A tyrosine on one of the target's helices stands out in this binding site, offering its ring to aromatic side chains of the antibody. Around it lie the helix's lysines, polar strands and several loops. The target is an FeS cluster biogenesis domain-containing protein from Candidatus Yanofskybacteria, and the binder is an antibody Fv.

Target sequence: MATLVGEIKGINNPELTIEVTGQAAEEIVKILYKNSARGLRIAVKGGGCSGMEYVIQLENGPHPTDTIFSGQIIIRDHVETYTIVIDPKSSAYVKGLQIDWEISNLSPRLVFKNPNARSSCSCGLSFDPKVKT

Starting antibody: VH: DVQLQESGPSLVKPSQTLSLTCSVTGDDFYNAAISWIRKFPGNRLEYMGYVNEDGDKGYNPSLKSRISITRDTSKNQYYLDLNSVTTEDTATYYCANYGLSYWGQGTLVTVSA VL: DIVLTQSPATLSVTPGNSVSLSCRASQSIVDRLHWYQQKSHESPRLLIKYASHLVSGIPSRFRGRGRGTRFRLSINSVETEDFGMYFCQQALYNPATFGGGTKLEIK

A model of the two together, with the target as the first chain:
């Protein structure tokens, strides 16, 4: 958290920004390495606490209209990079999004906080077992 | 921080299965998934596929019907099997970590009658 | 599959001079391109990741740039240890693909 917490901009859409905490970045890199994935897709679908829910998928072939974020984190004295992919439909729901890692109690997970949401909901999402493994 | 070493036969006859082993030591973070890559005569590189520590795999579609990449969880070893080889499979074979930042020394495999 | 086209195939240079190697992708890969050096009888060595990020331990005379479909690797003041093969690799789409390489040789 102390090294590279902050805002990252879409490489091909610099008006779109998200925040990724240091703990989340480290865990994202671990997930991508463990699964040999090119990036982590974040999408929004209905059914969450505010009628919308953030979901996570491994990504190995983004569409040209997707927004690509490149983040960096220092792990074991090496700079590691990770990729986040967001489709155009979902991009409307990610302005000001903060991605964090929750270690609380039963199940570590990525959490998604959107301070601009109509009602505050910090909905965590466990990975699909196929993706998680 | 990671060391990788390929081993296996240097000569394989056509129609047989090419079998190689990658032995890995060092940092478990970088060892979570291991890839196989080959370099043909004439310097063309081809990514072959990977296996992760949970046994999930991904293969280059060009090899999908002939390739198997596996892991022995007890030995920190990774295996490449390529079935039904031809002389066109003659190449130097490398194992590497996911990010392709650590590579083995490579092993030349010749497919010849 | 994403095709990466490297040019020139061979580049002859006198040590001390600067060079630039080209890699072109068949479709946009944004900035997800890596550069490797491979000397005779050695494994590939990662030089630059994500188009422009110099890997720790690689000399600062190496510089990468580019986005979309066009990428370049520059070596300022080539040293004798720099001769060998250079490959680009895209890291956005599966399967990973490599360029055909540029051989950097002494003039």
């Amino acid at each position: 958290m102390a090294t590279l917490v902050g805002e990252i901009k879409g490489i091909n859409n610099p008006e779109l920004t998200i925040e990724v905490t240091g703990q989340a970045a480290e865990e994202i890199v671990k997930i991508l390495y463990k699964n040999s994935a090119r990036g982590l897709r974040i999408a929004v679908k209905g059914g969450g606490c505010s009628g919308m829910e953030y979901v996570i998928q491994l990504e190995n072939g983004p569409h040209p209209t997707d927004t690509i974020f490149s983040g960096q984190i220092i792990i074991r004295d090496h700079v590691e990079t990770y990729t986040i992919v967001i489709d155009p439909k979902s991009s409307a729901y990610v302005k000001g999004l903060q991605i964090d890692w929750e270690i609380s109690n039963l199940s570590p997970r990525l959490v998604f906080k959107n301070p601009n949401a109509r009602s505050s909901c910090s909905c965590g999402l466990s990975f699909d077992p196929k993706v998680k493994t | 921080d990671v060391q990788l070493q390929e081993s296996g036969p240097s000569l394989v006859k056509p129609s047989q299965t090419l079998s190689l082993t990658c032995s890995v030591t060092g940092d478990d973070f970088y060892n979570a998934a291991i890839s196989w890559i080959r370099k043909f005569p004439g310097n063309r590189l081809e990514y072959m596929g990977y296996v992760n520590e949970d046994g999930d795999k991904g293969y280059n579609p060009s090899l999908k019907s002939r390739i198997s990449i596996t892991r022995d969880t007890s030995k920190n070893q990774y295996y490449l099997d390529l079935n039904s080889v031809t002389t066109e499979d003659t190449a130097t074979y490398y194992c590497a970590n996911y990010g392709l930042s650590y590579w083995g020394q490579g092993t030349l495999v010749t497919v010849s009658a | 599959d994403i095709v990466l086209t490297q040019s020139p195939a061979t580049l002859s240079v006198t040590p001390g001079n600067s060079v630039s190697l080209s890699c072109r992708a068949s479709q946009s890969i944004v900035d997800r391109l890596h550069w490797y050096q491979q000397k005779s009888h050695e494994s590939p060595r990662l030089l630059i990741k994500y188009a422009s990020h110099l890997v720790s331990g690689i000399p600062s005379r190496f510089r990468g740039r580019g986005r979309g479909t066009r990428f370049r690797l520059s070596i300022n003041s080539v040293e004798t240890e720099d001769f060998g093969m250079y490959f680009c690799q895209q890291a956005l789409y599966n399967p990973a693909t490599f360029g055909g390489g540029t051989k950097l040789e002494i003039k």

All structures and binding outcomes here come from computation, not measurement. Antibody residues are marked HC (heavy chain) or LC (light chain) and numbered sequentially along each chain.

At the start, HC Phe29 and HC Tyr30 lie against that tyrosine, target Tyr33, while the light chain reaches from target Ile11 across the strands to target Pro62. Each variant is built on and compared with the best design so far, called the template.

## Variant 1: HC Tyr102

HC Tyr102 to Leu, in CDR-H3, is predicted to be harmful. The tyrosine only grazes target His78, yet with leucine the antibody cannot be placed reliably on the target. So faint a contact hardly explains the loss; the ring may instead support its own loop.

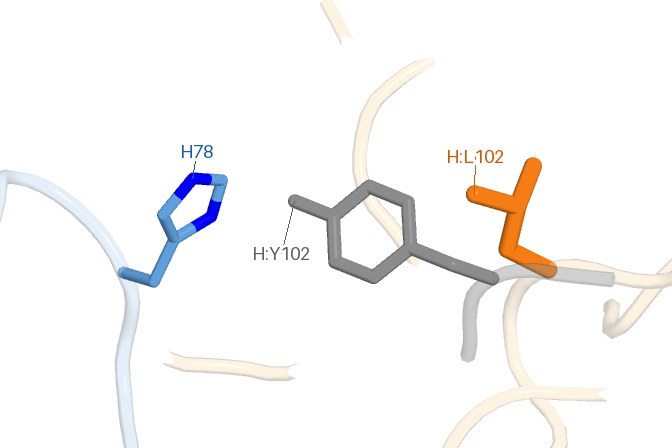
HC Tyr102 to Leu near target His78, with the old side chain in gray, the new one in orange and the target in blue. The close-ups each come from a single predicted structure, whose polar contacts are dashed; some don't hold up in repeat predictions, and the text doesn't count them.

## Variant 2: LC Tyr93

With LC Tyr93 to Phe, in CDR-L3, predicted binding is essentially unchanged. Tyrosine rests on target Gly61 and Pro62 and hydrogen-bonds to the proline's backbone. Phenylalanine keeps only the Gly61 contact, and the salt bridge from HC Glu53 to target Lys34 also disappears. The hydroxyl seems dispensable, but removing it gains nothing, so the template keeps tyrosine.

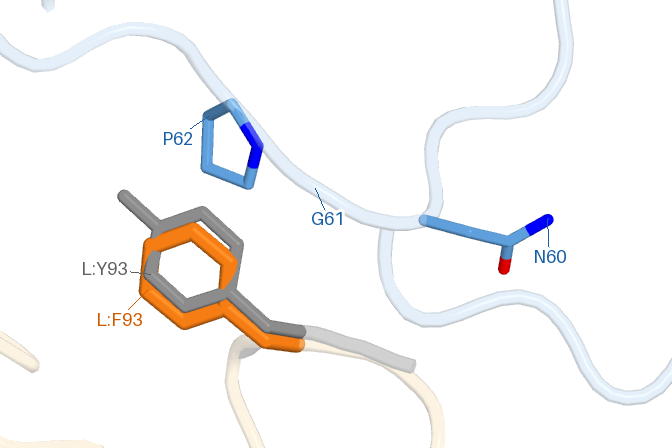
LC Tyr93 to Phe beside target Asn60, Gly61 and Pro62.

## Variant 3: HC Ala33

Changing HC Ala33 to Gly in CDR-H1 reduces predicted binding. Alanine makes only marginal contact with target Tyr33 and Ser36, and the glycine variant has no dependable binding geometry. Glycine allows more backbone motion, which may unsettle the loop facing the target helix.

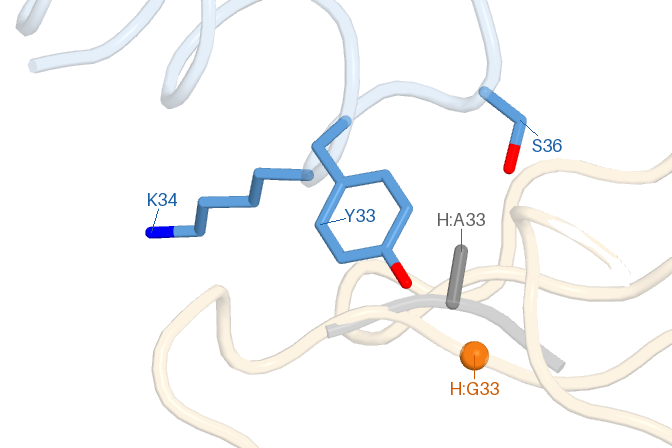
HC Ala33 to Gly with target Tyr33, Lys34 and Ser36.

## Variant 4: LC Arg32

The CDR-L1 mutation LC Arg32 to Ile is predicted to be harmful. Arginine lies against target Ser70 and hydrogen-bonds to it and to Thr83; with isoleucine, the complex becomes uncertain. A short, branched hydrocarbon cannot bond to these strand hydroxyls, a likely reason for the loss.

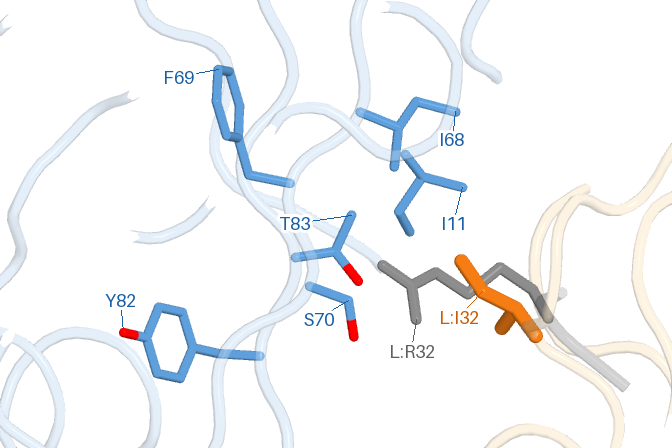
LC Arg32 to Ile facing target Ile68, Ser70 and Thr83.

## Variant 5: LC Leu92

Predicted binding is reduced by LC Leu92 to Tyr in CDR-L3. Leucine makes a nonpolar contact with target Pro62, whereas tyrosine yields no trustworthy arrangement of the partners. Its long, rigid side chain may not fit the space that leucine occupies.

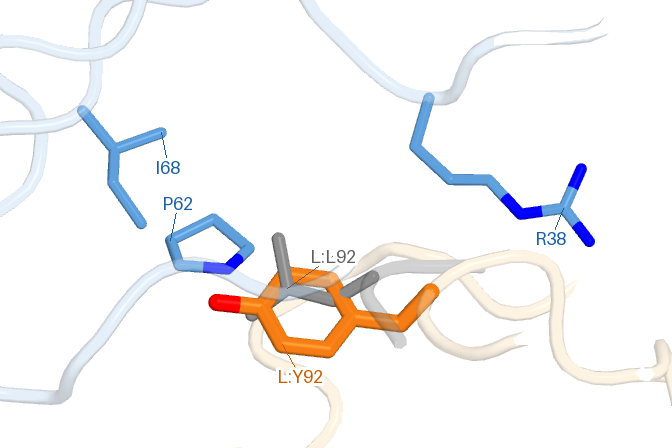
LC Leu92 to Tyr among target Arg38, Pro62 and Ile68.

## Variant 6: HC Asp27 and HC Tyr50

HC Asp27 to Glu in CDR-H1 and HC Tyr50 to His in CDR-H2 are together predicted to be harmful. In the template, the aspartate forms a salt bridge with target Arg76 and the tyrosine leans on target Ser36. The variant's contacts cannot be assigned with confidence. Glutamate keeps the charge but extends its reach, and histidine offers a smaller ring; either could be responsible.

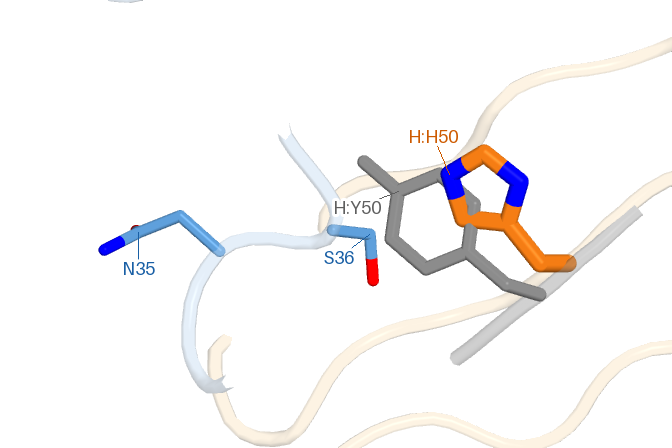
HC Tyr50 to His next to target Asn35 and Ser36.

## Variant 7: LC Leu92

LC Leu92 to Pro reduces predicted binding. Leucine's contact with target Pro62 gives way to a poorly defined complex. Proline restricts the backbone and may distort CDR-L3. Taken with the tyrosine result, this suggests that the position suits leucine's size and shape.

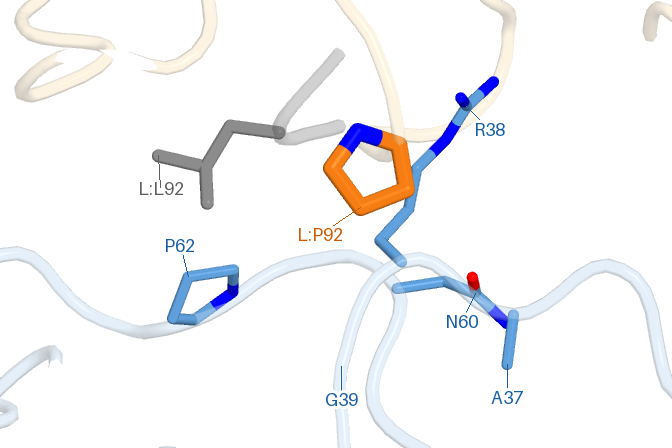
LC Leu92 to Pro, overlaid on the template's pose, near target Arg38, Asn60 and Pro62.

## Variant 8: HC Asp27 and HC Asn52

Pairing HC Asp27 to Gly with HC Asn52 to Tyr, in CDR-H2, is predicted to be harmful. Glycine removes the charge that pairs with target Arg76, while a bulky ring replaces the amide bonded to the backbone of target Lys34. No convincing bound arrangement emerges. Both mutations tried at HC Asp27 come with a second change, so its own importance remains unclear.

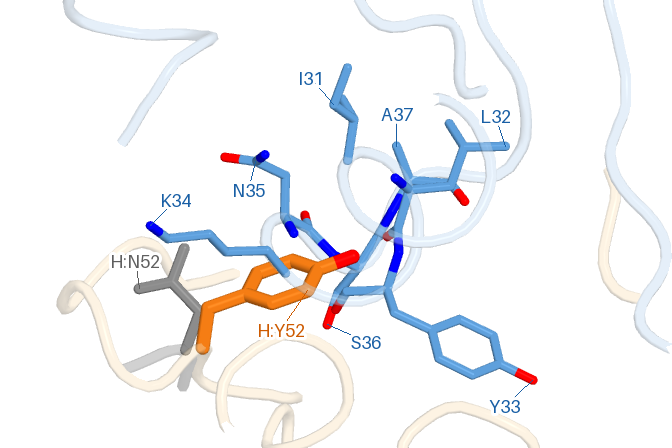
HC Asn52 to Tyr, overlaid on the template's pose, by target Tyr33, Lys34 and Asn35.

## Variant 9: HC Tyr98 and HC Tyr102

With HC Tyr98 to Phe and HC Tyr102 to Phe, both in CDR-H3, predicted binding is improved. HC Phe98 keeps the contact with target Ser36 and adds Ala37 and Arg38, while HC Phe102 settles against target His78, which tyrosine only brushes. Meanwhile, LC Tyr93 loses its packing against target Pro62, and LC Asn94 its hydrogen bonds to target Asn60.

Shedding the hydroxyls may let the rings sit closer without burying a polar group, though neither mutation can be credited alone. Both enter the template.

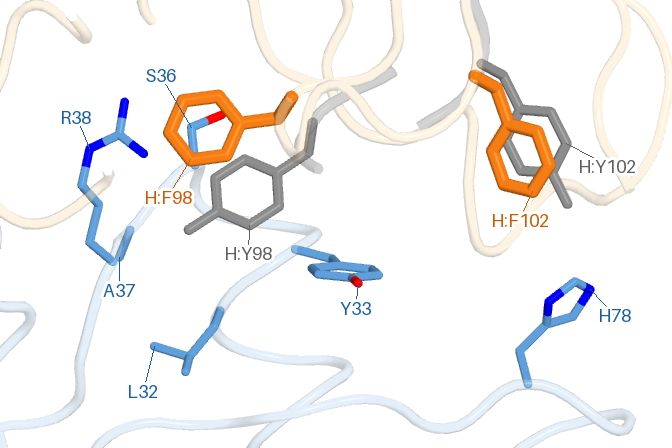
HC Tyr98 to Phe and HC Tyr102 to Phe with target Tyr33, Ser36, Ala37, Arg38 and His78.

## Variant 10: HC Ile34

HC Ile34 to Trp, in CDR-H1, is predicted to be helpful. Neither side chain touches the target consistently, but the neighbors shift. HC Phe29 gains target Arg76 and loses Val29, HC Tyr30 reaches target Ile75, and HC Ala33 forms a backbone-to-backbone hydrogen bond with target Tyr33. HC Asp1 loses its bond to target His78, and HC Asp27 its packing against target Arg76.

The larger side chain plausibly reshapes the loop from within the antibody. Tryptophan is carried forward.

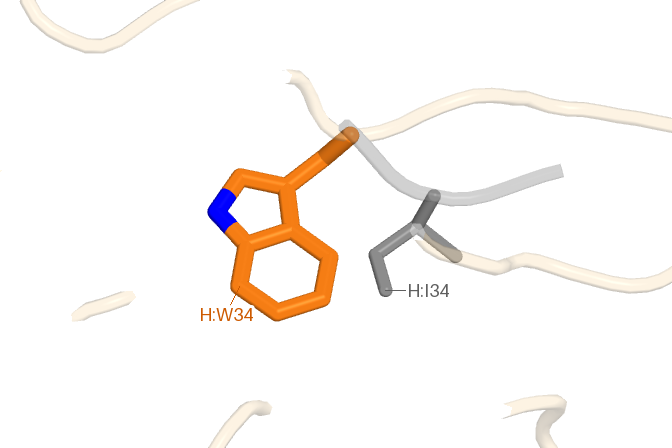
HC Ile34 to Trp, with no target residue near enough to be drawn.

## Variant 11: LC Arg32

Predicted binding is improved by LC Arg32 to Lys. Lysine retains the hydrogen bond to target Ser70 and exchanges Thr83 for Thr81. LC Tyr50 now meets target Glu80 and LC His53 meets target Val79, although LC Arg67 loses its bond to the backbone of target Ile11.

Unlike isoleucine, lysine remains a long, positively charged hydrogen-bond donor, and its smaller tip may let CDR-L2 approach the strand. This variant becomes the template.

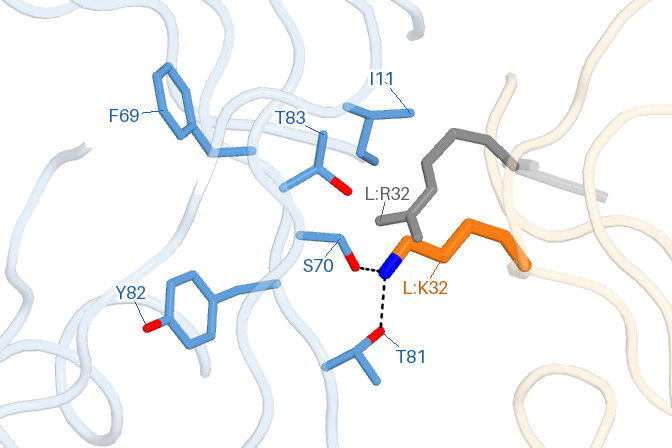
LC Arg32 to Lys opposite target Ser70, Thr81 and Thr83.

## Variant 12: LC Val30

In CDR-L1, LC Val30 to Ile is predicted to be helpful. Valine touches target Ile11 and Ile68; isoleucine touches only Ile11, while HC Phe98 gains contact with target Tyr33. The local contacts do not explain the improvement, though the extra carbon may subtly adjust how the antibody sits. The template takes on the isoleucine.

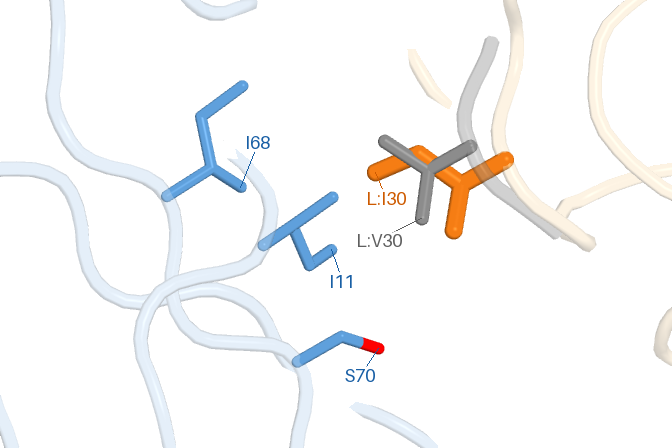
LC Val30 to Ile alongside target Ile11, Ile68 and Ser70.

## Variant 13: HC Gly99

HC Gly99 to Asp, in CDR-H3, reduces predicted binding. Glycine scarcely reaches target Tyr33, whereas aspartate presses against it and forms a hydrogen bond. Elsewhere, LC Lys49 loses its bond to the backbone of target Val79. A new contact need not be a net gain: partly burying a charge may cost more than the bond returns. Glycine stays.

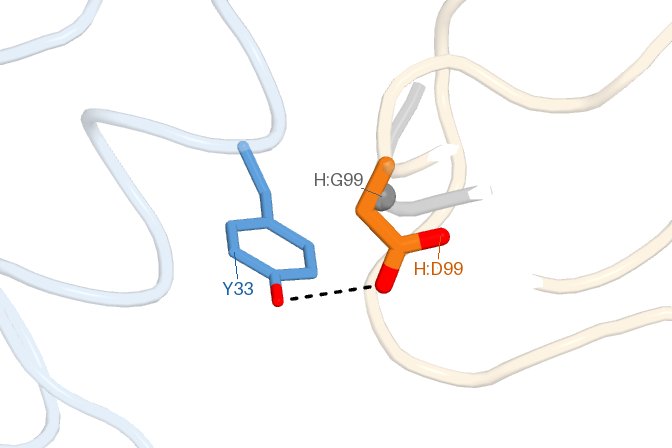
HC Gly99 to Asp beside target Tyr33.

## Variant 14: HC Phe29

The CDR-H1 mutation HC Phe29 to Asn is predicted to be harmless. Phenylalanine nestles against target Lys30, Ile75 and Arg76, while asparagine merely skims Lys30 and Arg76. HC Phe98 also loses target Tyr33. The contacts do not explain this tolerance, and the ring may contribute less than its packing suggests. With no gain, the template is retained.

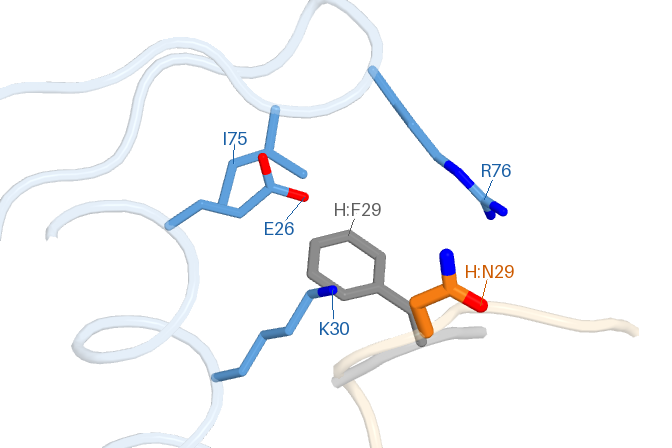
HC Phe29 to Asn among target Glu26, Lys30, Ile75 and Arg76.

## Variant 15: LC Asn94

With LC Asn94 to Asp, in CDR-L3, predicted binding is reduced. In the current template, asparagine again hydrogen-bonds to target Asn60, as well as to Arg38 and the Ser36 backbone. Aspartate forms a salt bridge with Arg38 and keeps the packing and backbone pairing with Asn60, but loses the other bonds to Asn60 and Ser36. HC Tyr30 also parts from target Ile75, and HC Phe98 from target Tyr33.

An amide both donates and accepts hydrogen bonds, which probably serves this spot better than a carboxylate that only accepts. The mutation is not kept.

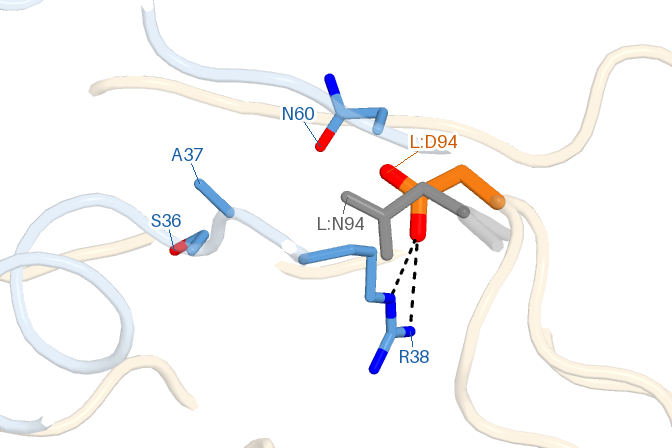
LC Asn94 to Asp with target Ser36, Ala37, Arg38 and Asn60.

## The resulting design

The best design overall is variant 12, which carries HC Ile34 to Trp, HC Tyr98 to Phe, HC Tyr102 to Phe, LC Val30 to Ile and LC Arg32 to Lys. Its predicted binding is greatly improved over the start, and its interface is modelled with confidence.

Final antibody: VH: DVQLQESGPSLVKPSQTLSLTCSVTGDDFYNAAWSWIRKFPGNRLEYMGYVNEDGDKGYNPSLKSRISITRDTSKNQYYLDLNSVTTEDTATYYCANFGLSFWGQGTLVTVSA VL: DIVLTQSPATLSVTPGNSVSLSCRASQSIIDKLHWYQQKSHESPRLLIKYASHLVSGIPSRFRGRGRGTRFRLSINSVETEDFGMYFCQQALYNPATFGGGTKLEIK

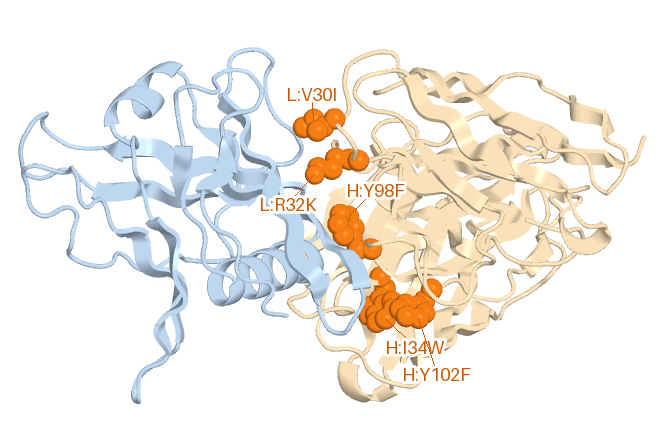
The whole final complex, with the target in pale blue, the antibody in pale orange and the side chains that differ from the start as orange spheres.

## What the predictions favor

Around target Tyr33, Ser36 and Arg38, the modelled interface relies on aromatic packing from HC Tyr30, HC Tyr50 and HC Phe98. The predictions favor phenylalanine at HC 98 and 102, tested only as a pair, and tryptophan at HC 34, which appears to act indirectly. The ring at HC 29 seems less essential.

Along the strands, they favor hydrogen-bond donors, notably lysine at LC 32 for target Ser70 and Thr81, with LC Lys49, Tyr50 and His53 gathered around target Val79 and Glu80. At the target's loops, they favor isoleucine at LC 30 against Ile11, leucine at LC 92 against Pro62, and a neutral amide at LC 94 linking Ser36 and Asn60 with nearby Arg38.

The predictions argue against aspartate at HC 99 or LC 94, even though it offers a new hydrogen bond or salt bridge. They also disfavor isoleucine at LC 32, tyrosine or proline at LC 92, glycine at HC 33, leucine at HC 102, and the tested pairings of mutations at HC 27 with those at HC 50 or HC 52.